Designing a nanobody against a RelE/ParE family toxin

The target, a bacterial type II toxin-antitoxin system RelE/ParE family toxin: MKLVFSPVAIEDLQRLYIFISERNPSSLKKAAKRLRQAFEILKEHPLIGYELDHLTGIRELLVPFGKGNYVIRYRAEKKRVSIAHLWHSREDREAKEA

The starting nanobody: DVQLVESGGGLVQAGGSLGLSCAASGTIDDVYFVGWYRQAPGKQREMVATSGEGGMEIYADSAKGRFTISRDNAKNTVYLQMNSLKPEDTAVYYCNYLIQRRSGPARLYWGQGTQVTVSS

The two are predicted to dock like this:
């Protein structure tokens, strides 16, 4: 199964790495490895995430890390897994508190 | 600080090939992502190819099968081999690096750009 990132998802990855490095630089390598492992899981088990919308086929995979989760929003397609968005749940909480 | 220098651009006929390079210099600890982007006149900058940790490689649909990203970590250099070039590939090509600095957060660095022109 192919793994495809939207342009927004690439920007999300870069933002996520910067976010983690600002809060806990020593954990960025572990976070990156955890994300890479999650992407491999989606390639092998594309339906493992929770289905958010049956009509669009959008799913979410929650990946525990630190005091929250990475959230990978994706679609399982016939020949590929398409990553639409990703973030860490702490990003949302911190943004609301600002 | 970190400086990026692109090279390898130029004029080529449709169907031809070009190799771009982007060398990073300065204080570099870890490189998490390297990528190539392009911007044609009147268009927004778009991702062409990205290489991440663990050998992750991501290509835009327009580049798949024709372009290959590679990197030489010892030289802190990323490459883009472009084959079967089309006039629609005409653009300024930019590299970027997401670099972990020795102290402080990771930072995204961009090159100045190199012009690629594909004539019909």

The site is largely helical. The target offers nonpolar surface at I10, L13, Y17, I18, L28 and F39, among polar Q14 and S21 and charged E22, K29 and R36, and a strand adds L3 and F5. Numbering runs sequentially along each chain, with no antibody scheme. All structures and binding outcomes here come from a computer model judging predicted interfaces, not from measurement. Each trial alters the best binder so far, called the incumbent.

1. Problem: Binder Y32, in CDR1, rests against target Y17 and L28. What does Y32I do? Solution: Computed binding holds steady, and the incumbent stays. Isoleucine keeps target L28 and trades Y17 for K29, while contacts appear elsewhere with target I10, K29 and A32. The gains may offset the lost ring.

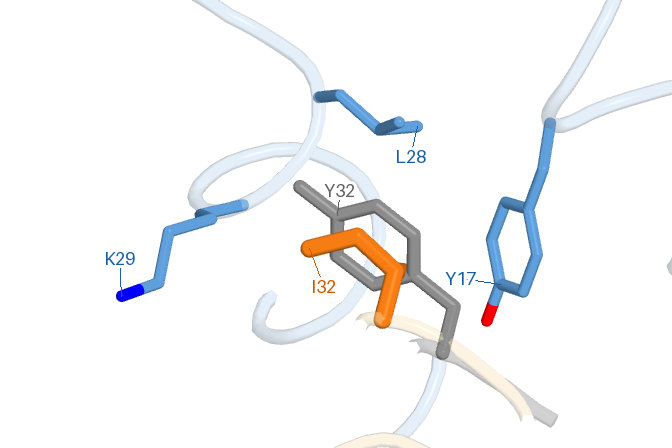
Y32I is shown beside target Y17, L28 and K29, with the old side chain gray, the new one orange and target residues blue. Throughout, dashed lines are the polar contacts of just the one model drawn; the text goes by what most predictions agree on, which may be fewer bonds.

2. Problem: In CDR3, binder P105 lies against target S21 and E22. How does P105A fare? Solution: It is a far better predicted binder and becomes the incumbent. Alanine touches the same residues, but binder D30 now meets target K29, and binder Q100 touches target L28 and hydrogen-bonds to the P25 backbone. Removing the rigid proline may let the loops of this particular design settle more closely.

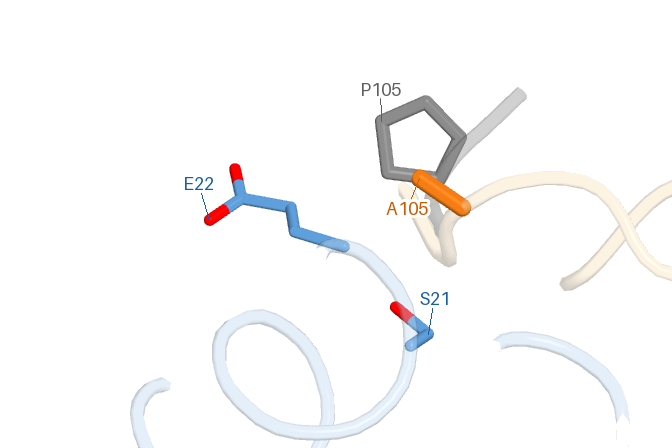
P105A is shown with target S21 and E22.

3. Problem: Binder M56, in CDR2, contacts target F5. What follows from M56L? Solution: The predicted effect is neutral, so the change is not kept. Leucine also meets target F5, apparently one nonpolar side chain standing in for another.

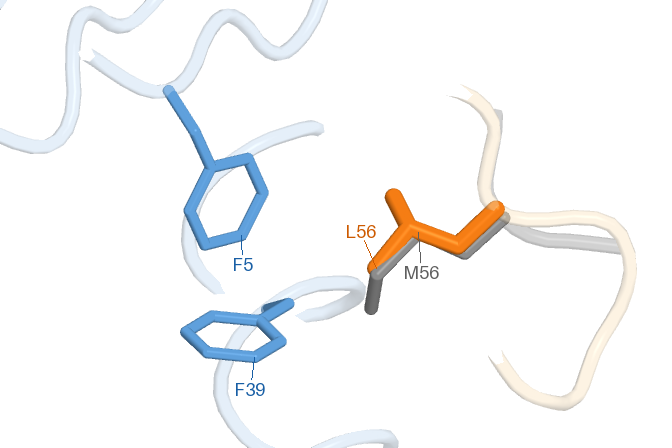
M56L is shown with target F5 and F39.

4. Problem: In CDR2, binder G52 has no steady partner, M56 touches target F5, and binder I58 touches target F5 and I10. In CDR3, G104 grazes target S21 and P25. What do G52L, M56L, I58T and G104R do together? Solution: Computed binding goes up, and all four enter the incumbent. L52 reaches target F5 and L13, L56 shifts to target F39, T58 keeps target F5, and R104 only brushes target P25. Binder N96 gains a hydrogen bond to target Q14, binder F33 leaves target L13 and Y17 for I10, and binder D30 loses its packing against target K29. Filling the space beside glycine with leucine plausibly buries more nonpolar surface, though no single change can be credited.

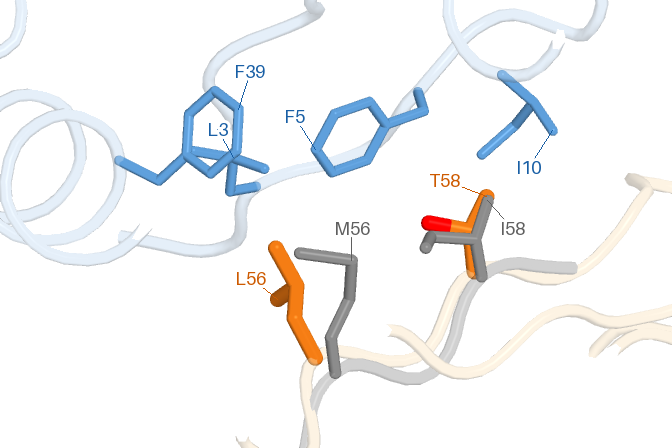
M56L and I58T are shown with target L3, F5, I10 and F39.

5. Problem: Binder F33, in CDR1, now sits against target I10 and Q14. What does F33I bring? Solution: The change is predicted to be helpful and is carried forward. Isoleucine contacts target L13, Q14 and Y17, while binder M47 gains target P7 and binder T58 gains target I10. The smaller, branched side chain may fit the helix better and let its neighbours approach.

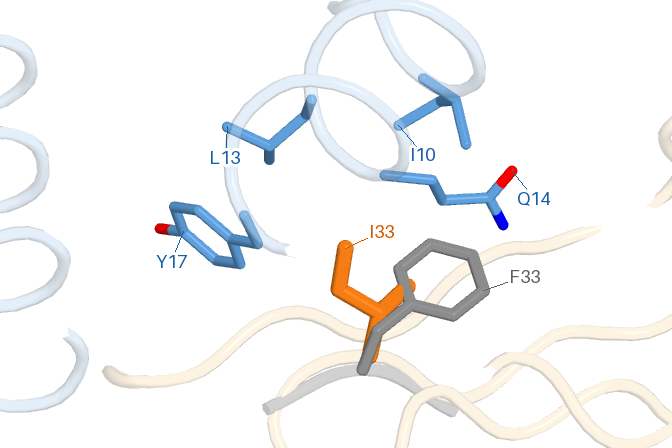
F33I is shown with target I10, L13, Q14 and Y17.

6. Problem: Binder E53, in CDR2, forms a salt bridge with target R36. What happens with the shorter acid of E53D? Solution: Computed binding is about the same, and E53 stays. Aspartate keeps the bridge, suggesting that either length can reach.

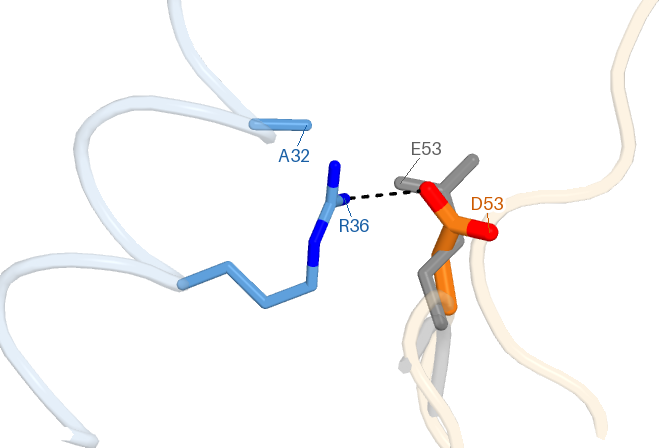
E53D is shown with target A32 and R36.

7. Problem: Binder R104 skims target P25. What does the reversal R104G do? Solution: It is predicted to be harmless, without displacing the incumbent. Glycine grazes target S21 and P25, and binder L108 loses target I18. The arginine therefore seems to have contributed little in trial 4.

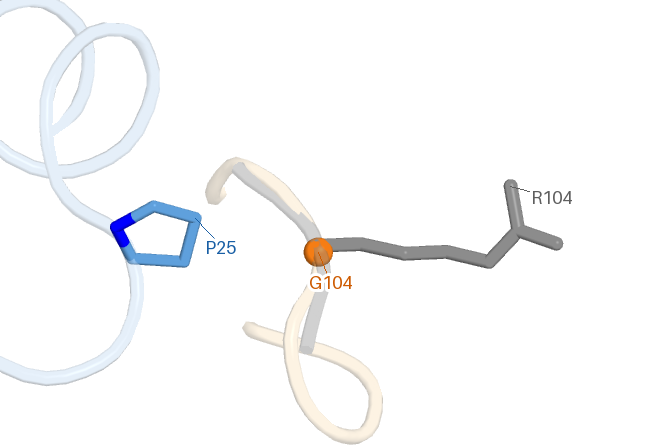
R104G is shown with target P25.

8. Problem: Binder L108, in CDR3, leans on target Q14 and I18. How does L108I compare? Solution: The predicted effect is negligible, and leucine remains. Isoleucine holds both contacts, so the exact branching appears unimportant.

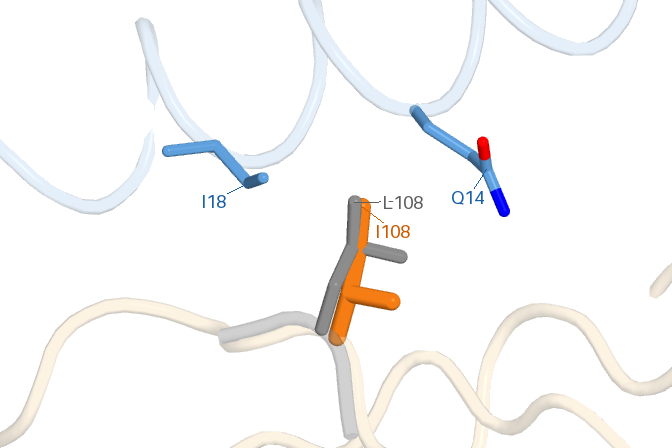
L108I is shown with target Q14 and I18.

9. Problem: Binder I33 touches target L13, Q14 and Y17. In CDR3, L98 covers target Y17 and I18, A105 meets target S21 and E22, and A106 makes a backbone hydrogen bond to target S21. What comes of I33Y, L98R, A105Y and A106H? Solution: This is a far poorer predicted binder and is dropped. The model cannot place it reliably, so its contacts are unknown. Larger side chains and a charge over nonpolar surface could disrupt the fit, but the blame cannot be divided.

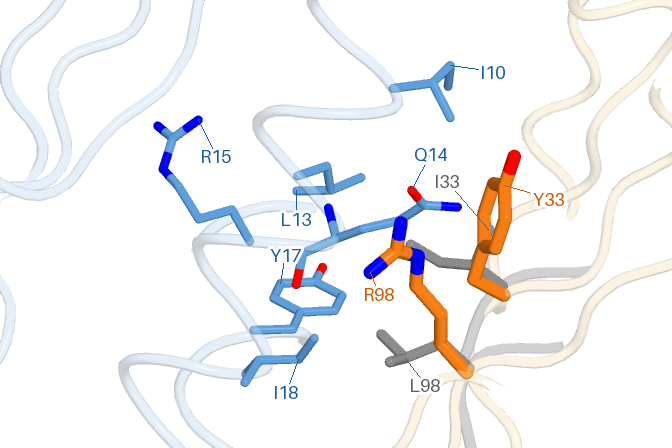
L98R and I33Y, laid onto the earlier design's pose, are shown with target I10, L13, Q14, R15, Y17 and I18.

10. Problem: Binder T58 touches target F5 and I10 and hydrogen-bonds to the F5 backbone. What does T58S do? Solution: Computed binding stays level, and threonine is retained. Serine loses target I10 but keeps both interactions with F5, suggesting that threonine's methyl group is dispensable.

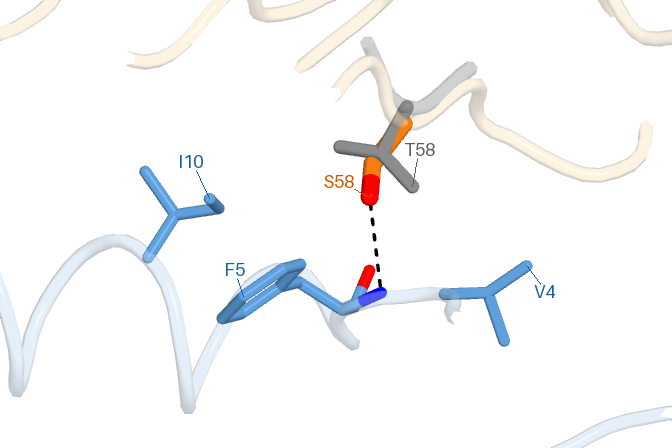
T58S is shown with target V4, F5 and I10.

11. Problem: Binder T58 and N96 hydrogen-bond to the target's F5 backbone and Q14 respectively. Binder L98 covers target Y17 and I18, and R104 brushes target P25. How do T58M, N96K, L98W and R104I fare? Solution: Computed binding goes down sharply, and the incumbent stands. No dependable pose emerges to explain why. Disturbed hydrogen bonds and crowding by tryptophan are possibilities, neither tested alone.

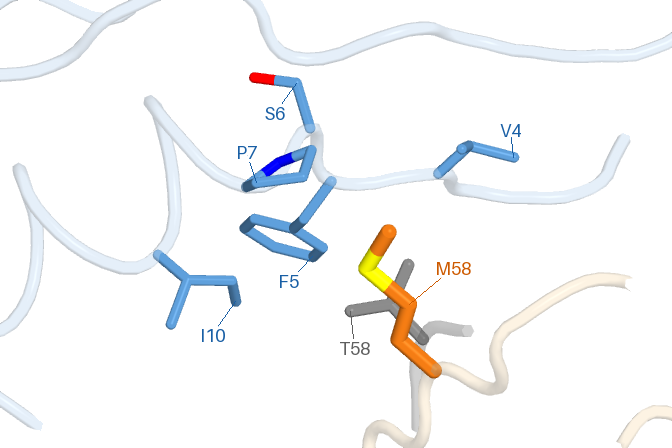
T58M is shown with target V4, F5, S6, P7 and I10.

12. Problem: Binder Y32 now spans target Y17, L28, K29 and A32. In CDR3, R101 has no steady partner, R104 grazes target P25, and A105 meets target S21 and E22. What about Y32F, R101T, R104G and A105P? Solution: The set is predicted to be harmless but is not adopted. Contacts at all four positions persist, so the tyrosine hydroxyl seems unnecessary. Proline returns without evident cost, which suggests that the gain in trial 2 depends on the surrounding sequence.

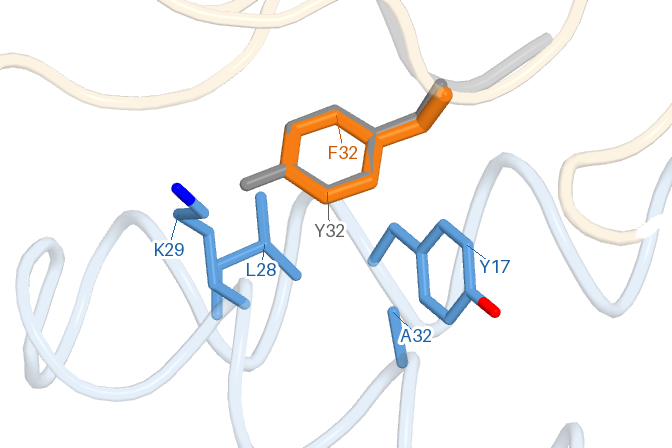
Y32F is shown with target Y17, L28, K29 and A32.

13. Problem: Binder Y32 and I33 together cover target L13, Q14, Y17, L28, K29 and A32. Binder L52 touches target F5 and L13, and L108 touches target Q14 and I18. What results from Y32S, I33G, L52N and L108F? Solution: The predicted effect is strongly negative, and the changes are discarded. The binder's placement becomes uncertain. Stripping nonpolar surface from positions 32, 33 and 52 is a plausible cause, although the ring at 108 may contribute.

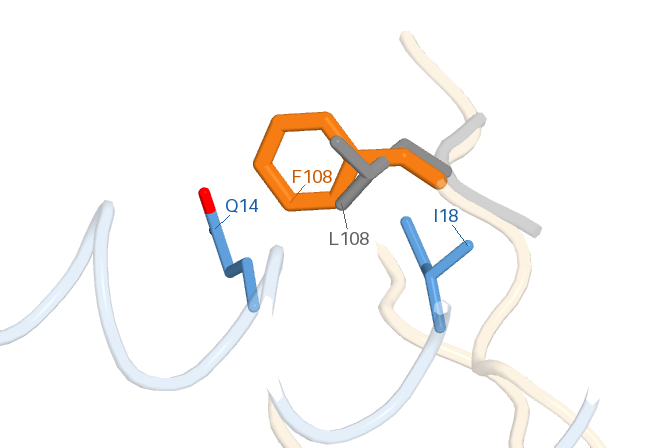
L108F, laid onto the earlier design's pose, is shown with target Q14 and I18.

14. Problem: Binder L52 lies against target F5 and L13. What does a ring do there, in L52F? Solution: Computed binding hardly moves, so leucine stays. Phenylalanine keeps both partners and adds target I10, while binder M47 loses target P7. There appears to be room for a larger nonpolar group, with no net reward.

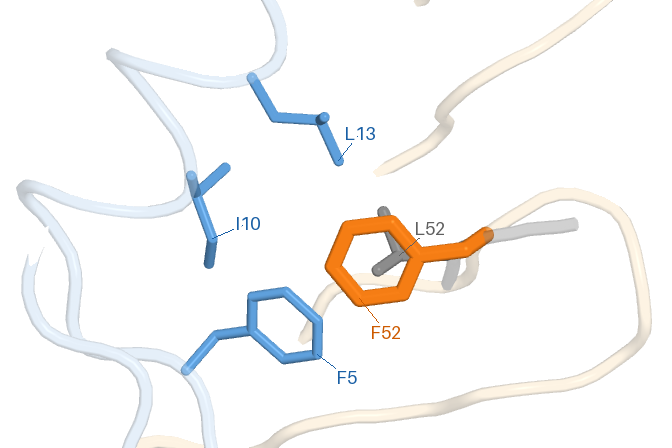
L52F is shown with target F5, I10 and L13.

15. Problem: Binder Y32, I33 and L98 surround target Y17, with I33 also on target L13 and Q14 and L98 on target I18. Binder G54, in CDR2, grazes target R36. How do Y32W, I33V, G54Y and L98I fare? Solution: Together they are predicted to be very harmful and are rejected. W32 keeps tyrosine's partners, but V33 retains only target Y17, and I98 trades that residue for target Q14. Y54 lies against target R36, whose salt bridge to binder E53 disappears, and L108 loses target Q14 and I18. These scattered losses probably add up.

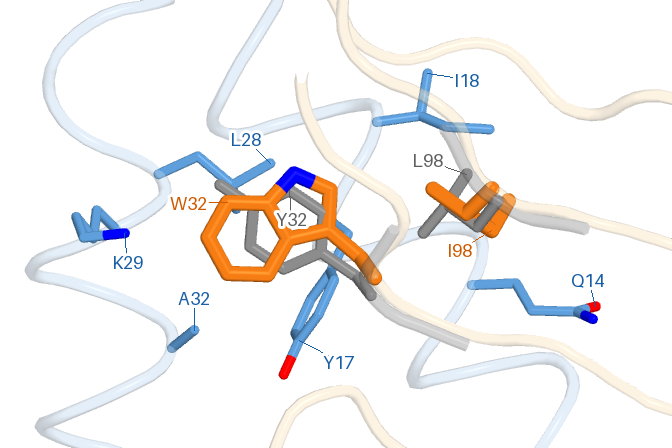
Y32W and L98I are shown with target Q14, Y17, I18, L28, K29 and A32.

16. Problem: Binder S103, in CDR3, lightly touches target P25. What does S103R do? Solution: The predicted effect is neutral, and serine stays. Arginine makes the same glancing contact, probably leaving its charge in solvent.

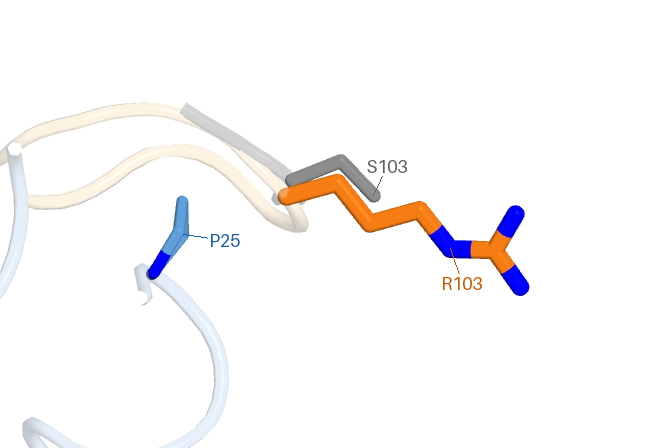
S103R is shown with target P25.

17. Problem: With binder S103 still skimming target P25, what about S103T? Solution: It is neither a better nor a poorer predicted binder, and the incumbent holds. Threonine scarcely reaches target P25 either, as would suit a position at the rim.

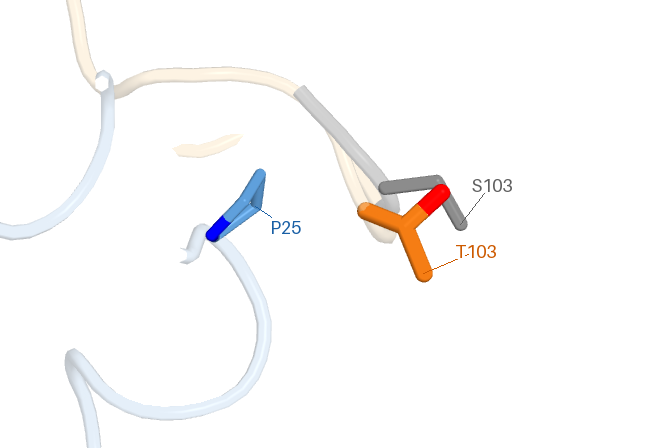
S103T is shown with target P25.

18. Problem: Binder D30 forms a salt bridge with target K29, and binder G54 grazes target R36. A105 meets target S21 and E22, and L108 meets target Q14 and I18. What follows from D30T, G54D, A105P and L108N? Solution: Computed binding is essentially unchanged, and none is kept. T30 and N108 barely reach the old partners, P105 keeps both, and D54 touches target R36 near the like-charged target E40. Binder T58 loses its hydrogen bond and target I10. Binder D29 takes over the bridge to target K29, which may compensate in part, but the contacts do not fully explain this tolerance.

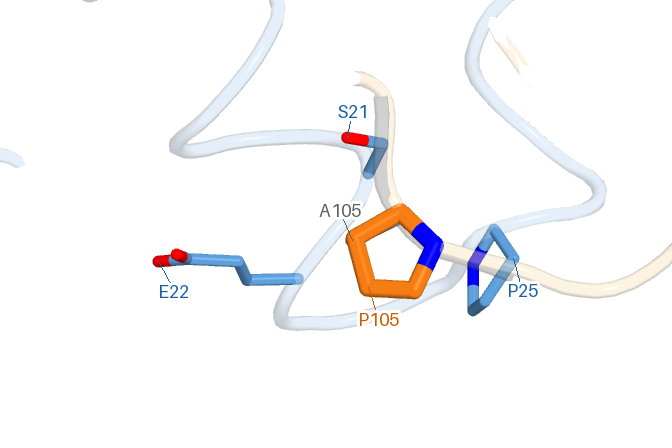
A105P is shown with target S21, E22 and P25.

The best design is the incumbent from trial 5, a far better predicted binder than the start, carrying F33I, G52L, M56L, I58T, G104R and P105A.

Its sequence: DVQLVESGGGLVQAGGSLGLSCAASGTIDDVYIVGWYRQAPGKQREMVATSLEGGLETYADSAKGRFTISRDNAKNTVYLQMNSLKPEDTAVYYCNYLIQRRSRAARLYWGQGTQVTVSS

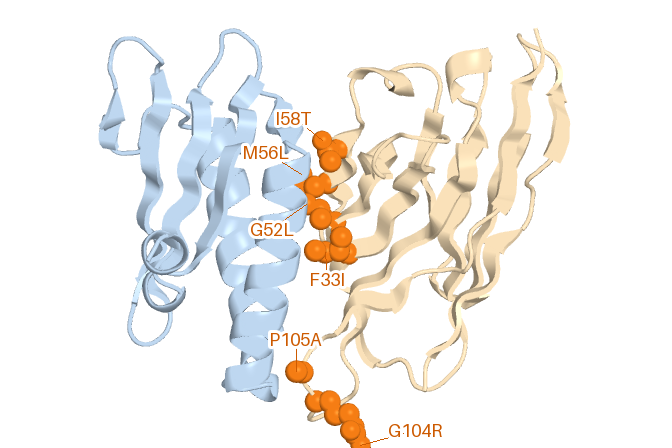
The whole final complex is shown with the target pale blue, the binder pale orange and side chains that differ from the start as orange spheres.

What does this target want from a binder? The predictions favor a broad nonpolar face. Binder I33 and L98 supply medium aliphatic side chains around target Y17, and position 32 supplies a ring, or in the starting design an isoleucine, against target L28. Leucine or phenylalanine at 52 covers target F5 and L13, while binder L56 reaches target L3, F5 and F39.

Polar contacts accompany this face: an acid at 53 for target R36, an acid in CDR1 for target K29, a small hydroxyl side chain at 58 for the target F5 backbone, and hydrogen bonds from binder N96, Q100 and A106 to target Q14, P25 and S21 respectively. Alanine at 105 is favored early, though proline is tolerated in later combinations, and positions 103 and 104 appear permissive.

The predictions disfavor remodelling several central positions at once with bulky, charged or much smaller side chains. Every large drop involves binder position 33 or 98, always alongside other changes, so keeping isoleucine and leucine there is the cautious choice.